# Fitting an antibody to ribosomal protein eS24

How can an antibody grip a surface where acidic and basic side chains lie among hydrophobic ones? Burying a polar group costs it its water, so the binder must offer a partner in exchange while also fitting the greasy patches. That is the problem posed by small ribosomal subunit protein eS24, from an unclassified Candidatus Bathyarchaeota archaeon.

Target: MDIEVLEEFYNPLLERREVRFQVKHPGSATPERFKVRQALREVFNVDLDRLFILRLVTKTGMNVSEGICHIYENPENVKYLVPRHIYVKNLPPEERAKLKEAR

Starting antibody Fv: VH: EVQLVQSGAEVKKPGESLRISCKGSGYTSTIALIEWVRQMPGKGLEWMGDISLSSSVINYSPSFQGHVTISADKSISTAYLQWSSLKASDTAMYYCARFEVYGDTLNGYWGQGTLVTVSS VL: DIVMTQTPLSLPVTPGEPASISCKSSQSLLLSDVGINLLTWYLQKPGQSPQLLIYWASNRASGVPDRFSGSGSGTDFTLKISRVEAEDVGVYYCQNLLRKPLTFGQGTKLEIK

Folding the sequences together gives this model.
């Protein structure tokens, strides 16, 4: 697969890079989110716990997906700055239940 | 099949320059992050740093920052490790490595190593 | 920097007996949003490059015999060999894959008595 960065914006208030990107995946089905996250980590050469995919949508019949990811300056604050629905979506069921109770 | 092929062994004198290479092949993707690892004689593995072949972004271990230069030529899928002035303490085996995630699986690929000997 | 501490550093074993190696990290290696521990184990046989044994703390790499198993989470990890064979001789390393620098443990040299 190939990654193309389409736009990048630095948000100084949230101390994060906001990236719109495109994935070309000829001969492959919809790319797995974690594999795309790893590919983006390799493009930006950042630690995986600072990089989160917010959106990944595959164009039908194009073998092309578009997405948005955020890269945070400080990994220790990520759970406070990552949108709750993104963070929860990827948690194991036990951990998701714990967050649901805290709401 | 992913393969990492490193340049051959080197025998050098203190003060000489050297560049060693790691050429990758068999990738299913044009995106690659190449890791460099040192192993001094009789010692353990030390992570030196890495480079993105797609973006040329480099990270160094603090222990190696300013002591070596990592670079790449993505047109030939090759990463480099370079010294401007070798010291006897640079005598070691140097490995390159690549980790590749596919679904729930991690694959690890290691070069065969490049032995660098620096002696008077 | 995440410090990786292996114990023991030397492990003499009689063939057919079990072996256990501990790896402790100074910080959690859990990638909490996906629930995986970014810790790997390697074997470096004499004169060879390191080879991946266990990834994400507990998964055997392709071609690794089932006598090898990994366990643990967070900061405490263990590699076990249920029945040591002569071909298992070498140095075992754990490595942090969560945060750069991607530090290794000191290594555990496994030897046959």
């Amino acid at each position: 697969m190939d990654i193309e960065v389409l736009e990048e914006f630095y948000n100084p208030l949230l101390e994060r890079r906001e990236v719109r990107f495109q994935v070309k995946h000829p001969g492959s089905a919809t790319p797995e989110r974690f594999k795309v996250r790893q590919a983006l980590r390799e493009v930006f050469n950042v630690d995986l716990d600072r990089l989160f995919i917010l959106r990944l949508v595959t164009k039908t019949g194009m073998n092309v997906s578009e997405g948005i990811c955020h890269i945070y300056e400080n990994p220790e604050n990520v759970k406070y700055l990552v949108p709750r629905h993104i963070y929860v979506k990827n948690l194991p069921p036990e951990e998701r239940a714990k967050l649901k109770e805290a709401r | 099949e992913v393969q990492l092929v490193q340049s051959g062994a080197e025998v050098k004198k203190p003060g000489e320059s050297l560049r060693i290479s790691c050429k990758g092949s068999g990738y299913t993707s044009t995106i690659a992050l190449i890791e460099w690892v040192r192993q001094m004689p009789g010692k353990g593995l030390e992570w030196m740093g890495d480079i993105s072949l797609s973006s040329s972004v480099i990270n160094y271990s603090p222990s190696f920052q300013g002591h070596v230069t990592i670079s790449a030529d993505k047109s030939i899928s090759t990463a480099y490790l370079q010294w401007s002035s070798l010291k006897a303490s640079d005598t070691a085996m140097y490995y390159c490595a690549r980790f590749e995630v596919y679904g729930d699986t991690l694959n690890g690929y290691w070069g065969q190593g490049t032995l660098v000997t620096v002696s008077s | 920097d995440i410090v990786m501490t292996q114990t023991p550093l030397s492990l003499p074993v009689t063939p057919g007996e079990p072996a256990s190696i501990s790896c402790k990290s100074s910080q959690s290696l859990l990638l909490s949003d996906v629930g995986i521990n970014l810790l790997t184990w390697y074997l470096q046989k004499p004169g060879q490059s390191p080879q991946l044994l266990i990834y994400w703390a507990s998964n055997r790499a392709s071609g690794v015999p089932d006598r090898f198993s990994g366990s643990g989470s967070g900061t405490d990890f263990t590699l076990k060999i249920s029945r040591v064979e002569a071909e298992d001789v070498g140095v075992y390393y754990c490595q942090n894959l969560l945060r750069k620098p991607l530090t290794f443990g000191q290594g555990t040299k496994l030897e046959i008595k």

All structures and binding effects here come from computation, not measurement. Numbering runs sequentially along each chain. Each candidate is compared with the parent sequence, the best design so far.

## Heavy-chain loops and light-chain CDR1

Problem: Heavy-chain S54 only grazes target E42 and V43, and heavy-chain F99 grazes E42. What do S54->Q and F99->L do?

Solution: Predicted binding is stronger, and both edits enter the parent sequence. Q54 hydrogen-bonds to the target's I3 backbone, while L99 stays marginal. Glutamine's reach may help, though neither edit is tested alone.

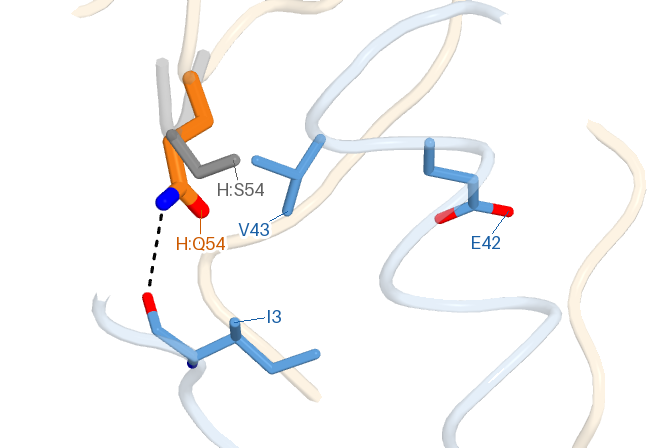
Heavy-chain S54->Q near target I3, E42 and V43, with the old side chain gray, the new orange and the target blue. Only one of the repeated predictions is pictured each time, with dashes for its possible hydrogen bonds; the description keeps to bonds found in a majority of the models.

Problem: Light-chain D33 forms a salt bridge with target R37. How does D33->E, one carbon longer, fare?

Solution: It underperforms badly in silico. E33 keeps the bridge and packs against target F52, so the contacts leave the loss unexplained.

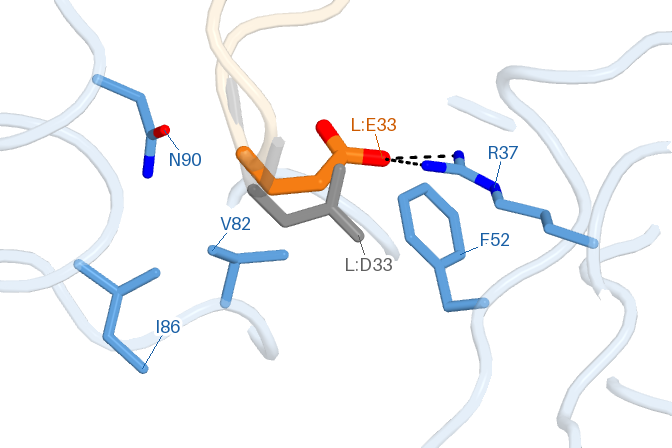
Light-chain D33->E beside target R37 and F52.

Problem: Heavy-chain D50 hydrogen-bonds to target N45, and light-chain L31 lies against R37, L48 and D49. What follows from D50->L with L31->A?

Solution: The modelled interface deteriorates sharply, and no reliable pose emerges. Losing a polar partner, losing hydrophobic bulk, or both could be responsible.

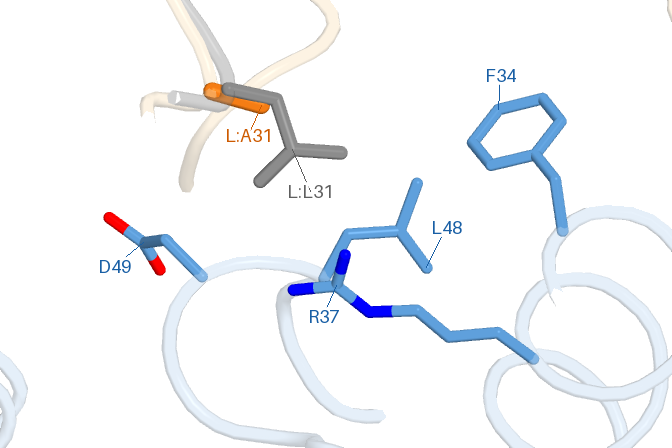
Light-chain L31->A, overlaid on the parent pose, near target R37, L48 and D49.

Problem: Light-chain D33 pairs with target R37, and light-chain L98 rests on D49. What about D33->L with L98->N?

Solution: The pair is predicted to be very harmful, leaving the placement uncertain. Leucine cannot form the salt bridge and asparagine offers less greasy surface; either may matter.

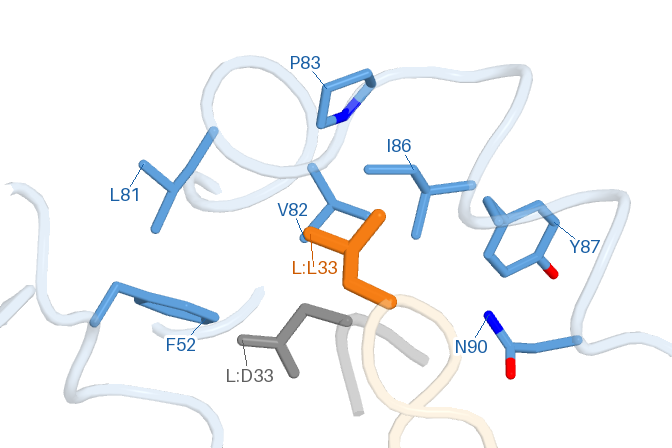
Light-chain D33->L, overlaid on the parent pose, near target F52, I86 and Y87.

Problem: Heavy-chain T30 hydrogen-bonds to target D2, and heavy-chain S52 to the backbone of E42 and V43. How do T30->R and S52->Y compare?

Solution: Predicted binding is far weaker, with no dependable pose. Small hydroxyl residues can bond at close range, where these larger ones may not fit.

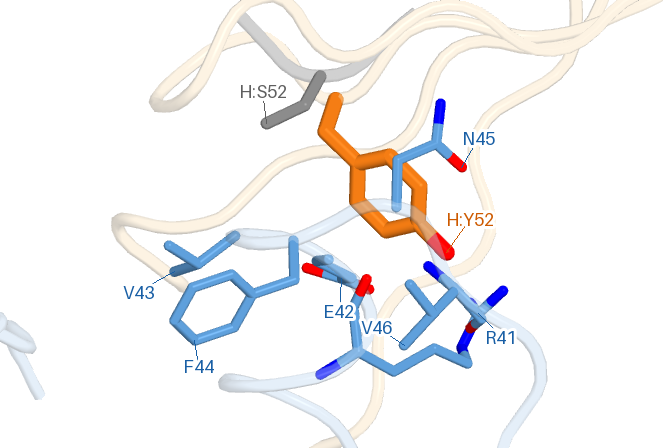
Heavy-chain S52->Y, overlaid on the parent pose, near target E42 and V43.

## Light-chain contacts and heavy-chain CDR3

Problem: Light-chain S32 touches target Y87 and bonds through its backbone to N90. Light-chain K100 hydrogen-bonds to N45 and, through its backbone, to D47, but sits near the like-charged R41. What do S32->N and K100->H bring?

Solution: The modelled interface improves, and both edits are kept. H100 retains the backbone bond and adds another to D47, while N32 has no steady contact. Relief from repulsion by R41 plausibly helps, even as heavy-chain R98 loses its salt bridge to target E42, but the credit cannot be divided.

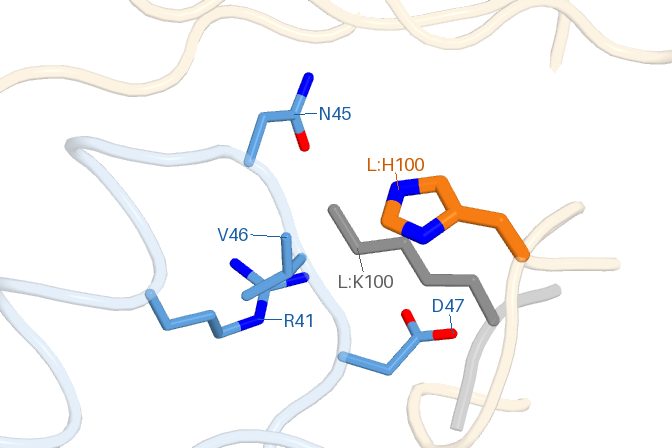
Light-chain K100->H among target R41, N45 and D47.

Problem: Heavy-chain V101 packs against target Q38, and light-chain I36 against F34. Do V101->L and I36->L matter?

Solution: Together they are predicted to be harmless but no help, so the parent sequence stays. L101 shifts to target F34 and K35, and L36 remains on F34, apparently trading like for like.

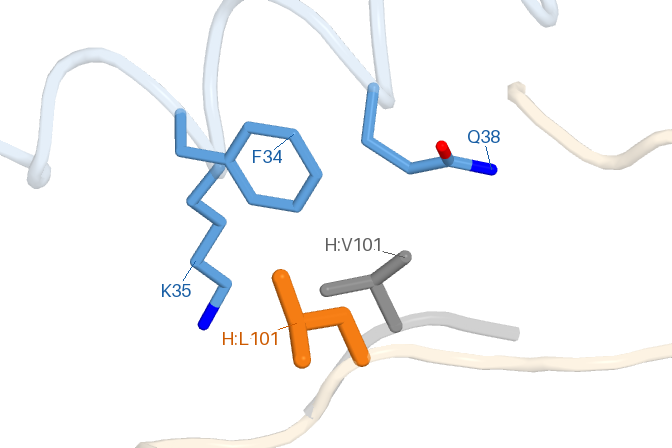
Heavy-chain V101->L near target F34, K35 and Q38.

Problem: Light-chain L31 now covers target L48 and D49. What does L31->V do?

Solution: This candidate underperforms in silico. V31 reaches only D49, and light-chain I36 loses target F34. Valine is probably too short to meet L48.

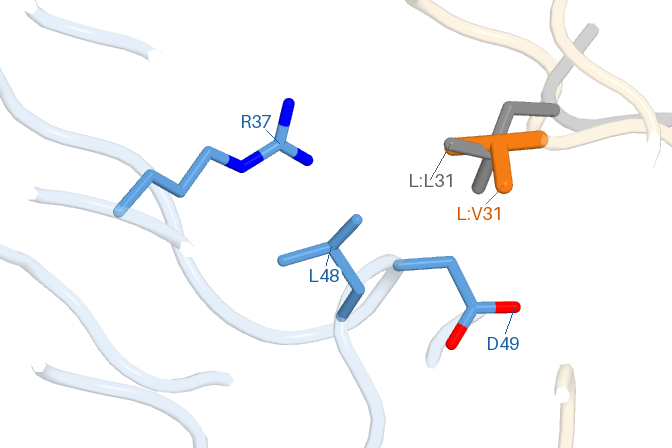
Light-chain L31->V beside target R37, L48 and D49.

Problem: With light-chain L31 again on target L48 and D49, what about L31->Y?

Solution: Predicted binding is much weaker, and the antibody finds no convincing position. Taken with valine, this suggests a leucine-sized space that a rigid ring overfills.

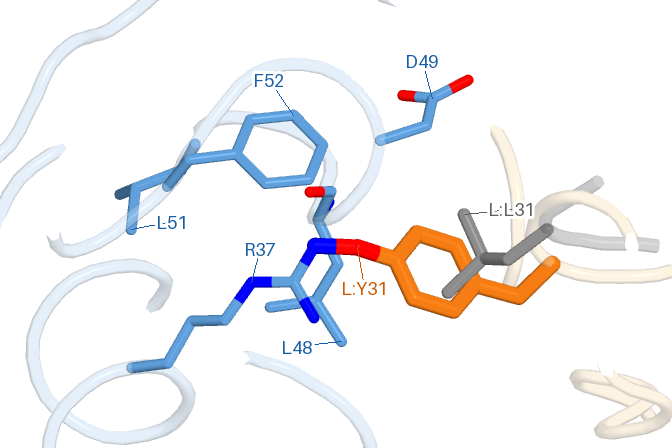
Light-chain L31->Y, overlaid on the parent pose, near target L48, D49 and F52.

Problem: Heavy-chain G103 only brushes target K35. What happens with G103->T?

Solution: The edit is predicted to be helpful and joins the parent sequence. T103 itself hardly touches K35, but heavy-chain D104 now forms a salt bridge with it. Heavy-chain Y102 also packs on target M1, and light-chain N32 hydrogen-bonds to R37. Threonine, less flexible than glycine, may hold the loop in a useful shape.

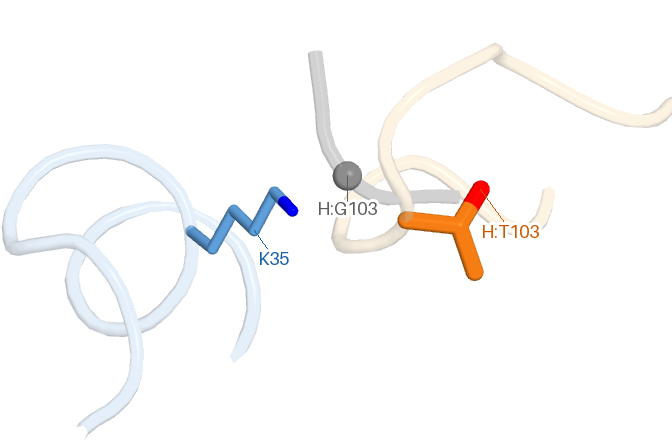
Heavy-chain G103->T near target K35.

Problem: Heavy-chain Y102 rests on target M1. How does Y102->K fare?

Solution: The modelled interface deteriorates. K102 finds no lasting contact, and the heavy chain loses the T30 bonds to target D2 and the D104 bridge to K35. Added positive charge may disturb that nearby ion pair.

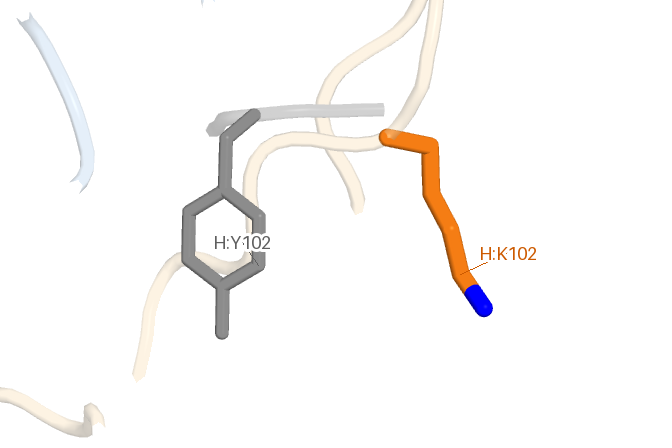
Heavy-chain Y102->K, with the parent overlaid on the new pose and no target residue close enough to draw.

## The heavy chain around target E42, N45 and M1

Problem: Heavy-chain S52 bonds to the target's E42 and V43 backbone, while heavy-chain V57 packs on N45 and bonds to it through its own backbone. What do S52->E and V57->N do?

Solution: They underperform severely in silico, giving no trustworthy pose. Glutamate is larger than serine and cannot donate hydrogen bonds to backbone carbonyls, a possible cause, though N57 may contribute.

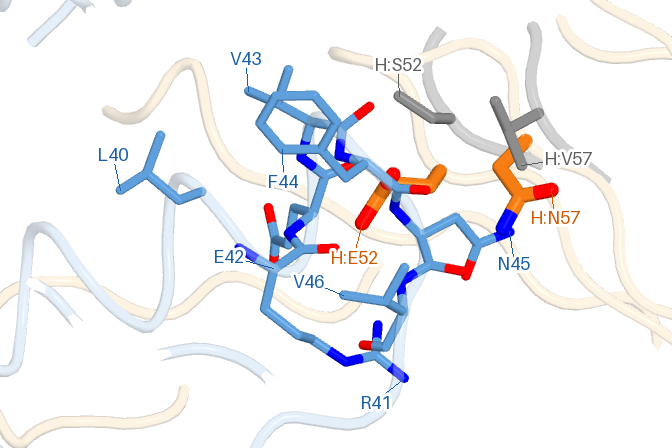
Heavy-chain S52->E and V57->N, overlaid on the parent pose, near target E42, V43 and N45.

Problem: Heavy-chain D50 bonds to target N45, and heavy-chain Y102 touches M1. What comes of D50->F with Y102->R?

Solution: Predicted binding falls steeply, and the pose is unresolved. Phenylalanine, like leucine earlier, offers N45 no hydrogen bond, while arginine repeats lysine's charge at 102. Both are suspects.

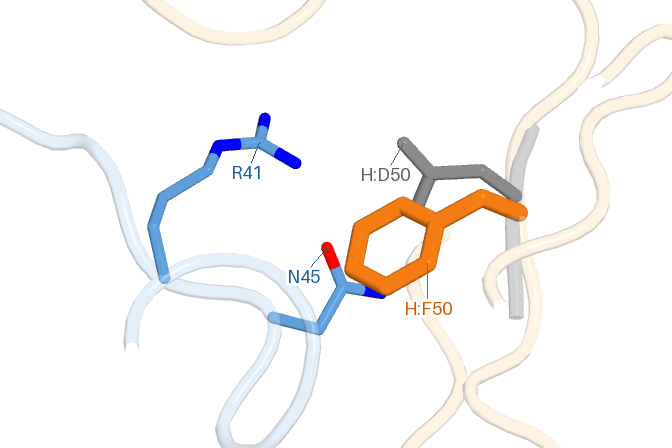
Heavy-chain D50->F, overlaid on the parent pose, near target R41 and N45.

Problem: Heavy-chain L33 lies against target E42 and N45, and heavy-chain Y102 against M1. How do L33->F and Y102->F compare?

Solution: The combination is predicted to be harmful. F33 adds target R41 to its contacts, F102 moves to Q38 and A39, and light-chain R99 loses P75. The contacts give no clear cause.

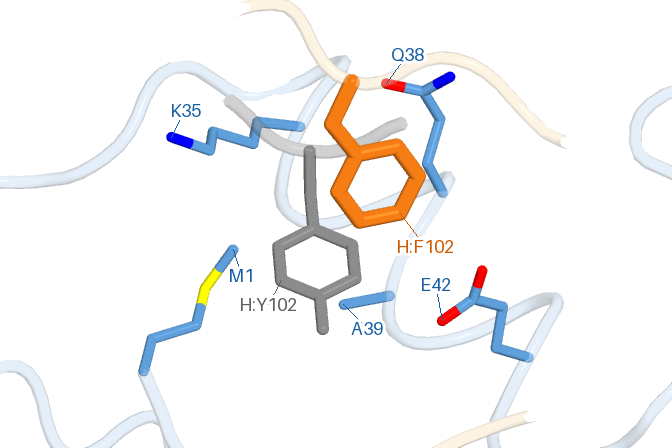
Heavy-chain Y102->F near target M1, Q38 and A39.

Problem: Heavy-chain L33 packs on target E42 and N45, while heavy-chain R98 now only skims E42. What about L33->E with R98->K?

Solution: Predicted binding is weaker. E33 gains a salt bridge to target R41 but leaves N45, and K98 stays peripheral. A carboxylate pressed against acidic E42 may cost more than the bridge returns.

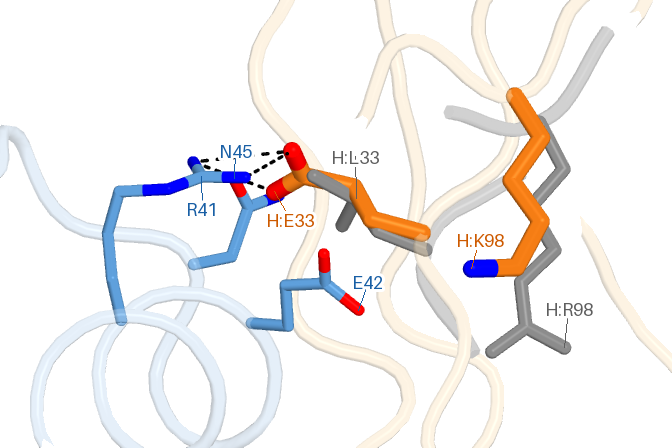
Heavy-chain L33->E and R98->K near target R41, E42 and N45.

Problem: Heavy-chain Y102 contacts target M1, and light-chain L38 just reaches L48. What do Y102->L and L38->I change?

Solution: The candidate performs about equally in silico and is not adopted. L102 grazes target Q38, I38 has no steady contact, and heavy-chain T30 loses its bonds to D2. Those bonds and the M1 contact thus seem dispensable here.

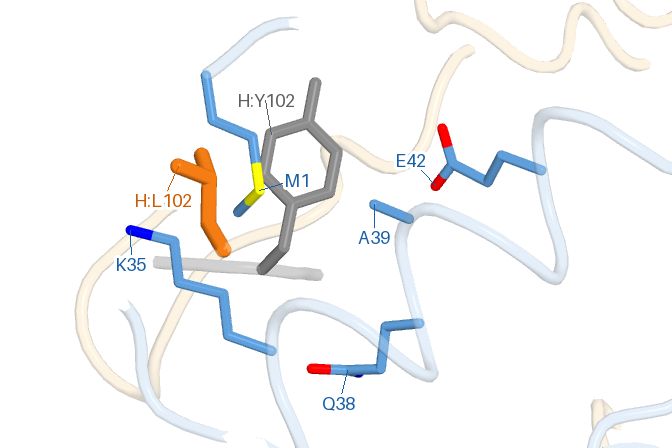
Heavy-chain Y102->L near target M1, K35 and Q38.

## What the target wants

The best design carries heavy-chain S54->Q, F99->L and G103->T with light-chain S32->N and K100->H. It far outperforms the start in silico, with a confidently modelled interface.

Final sequence: VH: EVQLVQSGAEVKKPGESLRISCKGSGYTSTIALIEWVRQMPGKGLEWMGDISLQSSVINYSPSFQGHVTISADKSISTAYLQWSSLKASDTAMYYCARLEVYTDTLNGYWGQGTLVTVSS VL: DIVMTQTPLSLPVTPGEPASISCKSSQSLLLNDVGINLLTWYLQKPGQSPQLLIYWASNRASGVPDRFSGSGSGTDFTLKISRVEAEDVGVYYCQNLLRHPLTFGQGTKLEIK

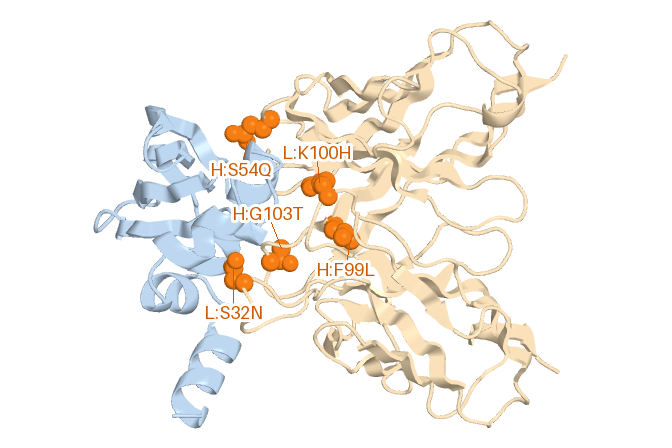
The final complex, with the target pale blue, the binder pale orange and the changed side chains as orange spheres.

The predictions favor compact polar partners around target E42, V43 and N45, supplied by heavy-chain D50, S52, S55 and N59, with Q54 reaching the I3 backbone. Aliphatic heavy-chain I31, L33 and V57 pack alongside. Threonine is preferred to glycine at heavy-chain 103, where neighboring D104 pairs with target K35.

On the light chain, they favor leucine at 31 against target F34, L48 and D49, with I36 and W56 also covering F34. R99 pairs with target D49, H100 bonds to D47, and N32 ultimately bonds to R37 and the D49 backbone.

They argue against resizing light-chain L31, replacing light-chain D33 or putting positive charge at heavy-chain 102. Less certainly, because those edits came in pairs, they disfavor larger residues at heavy-chain 52, hydrophobic ones at 50, aromatic or acidic ones at 33, and a light-chain lysine beside target R41.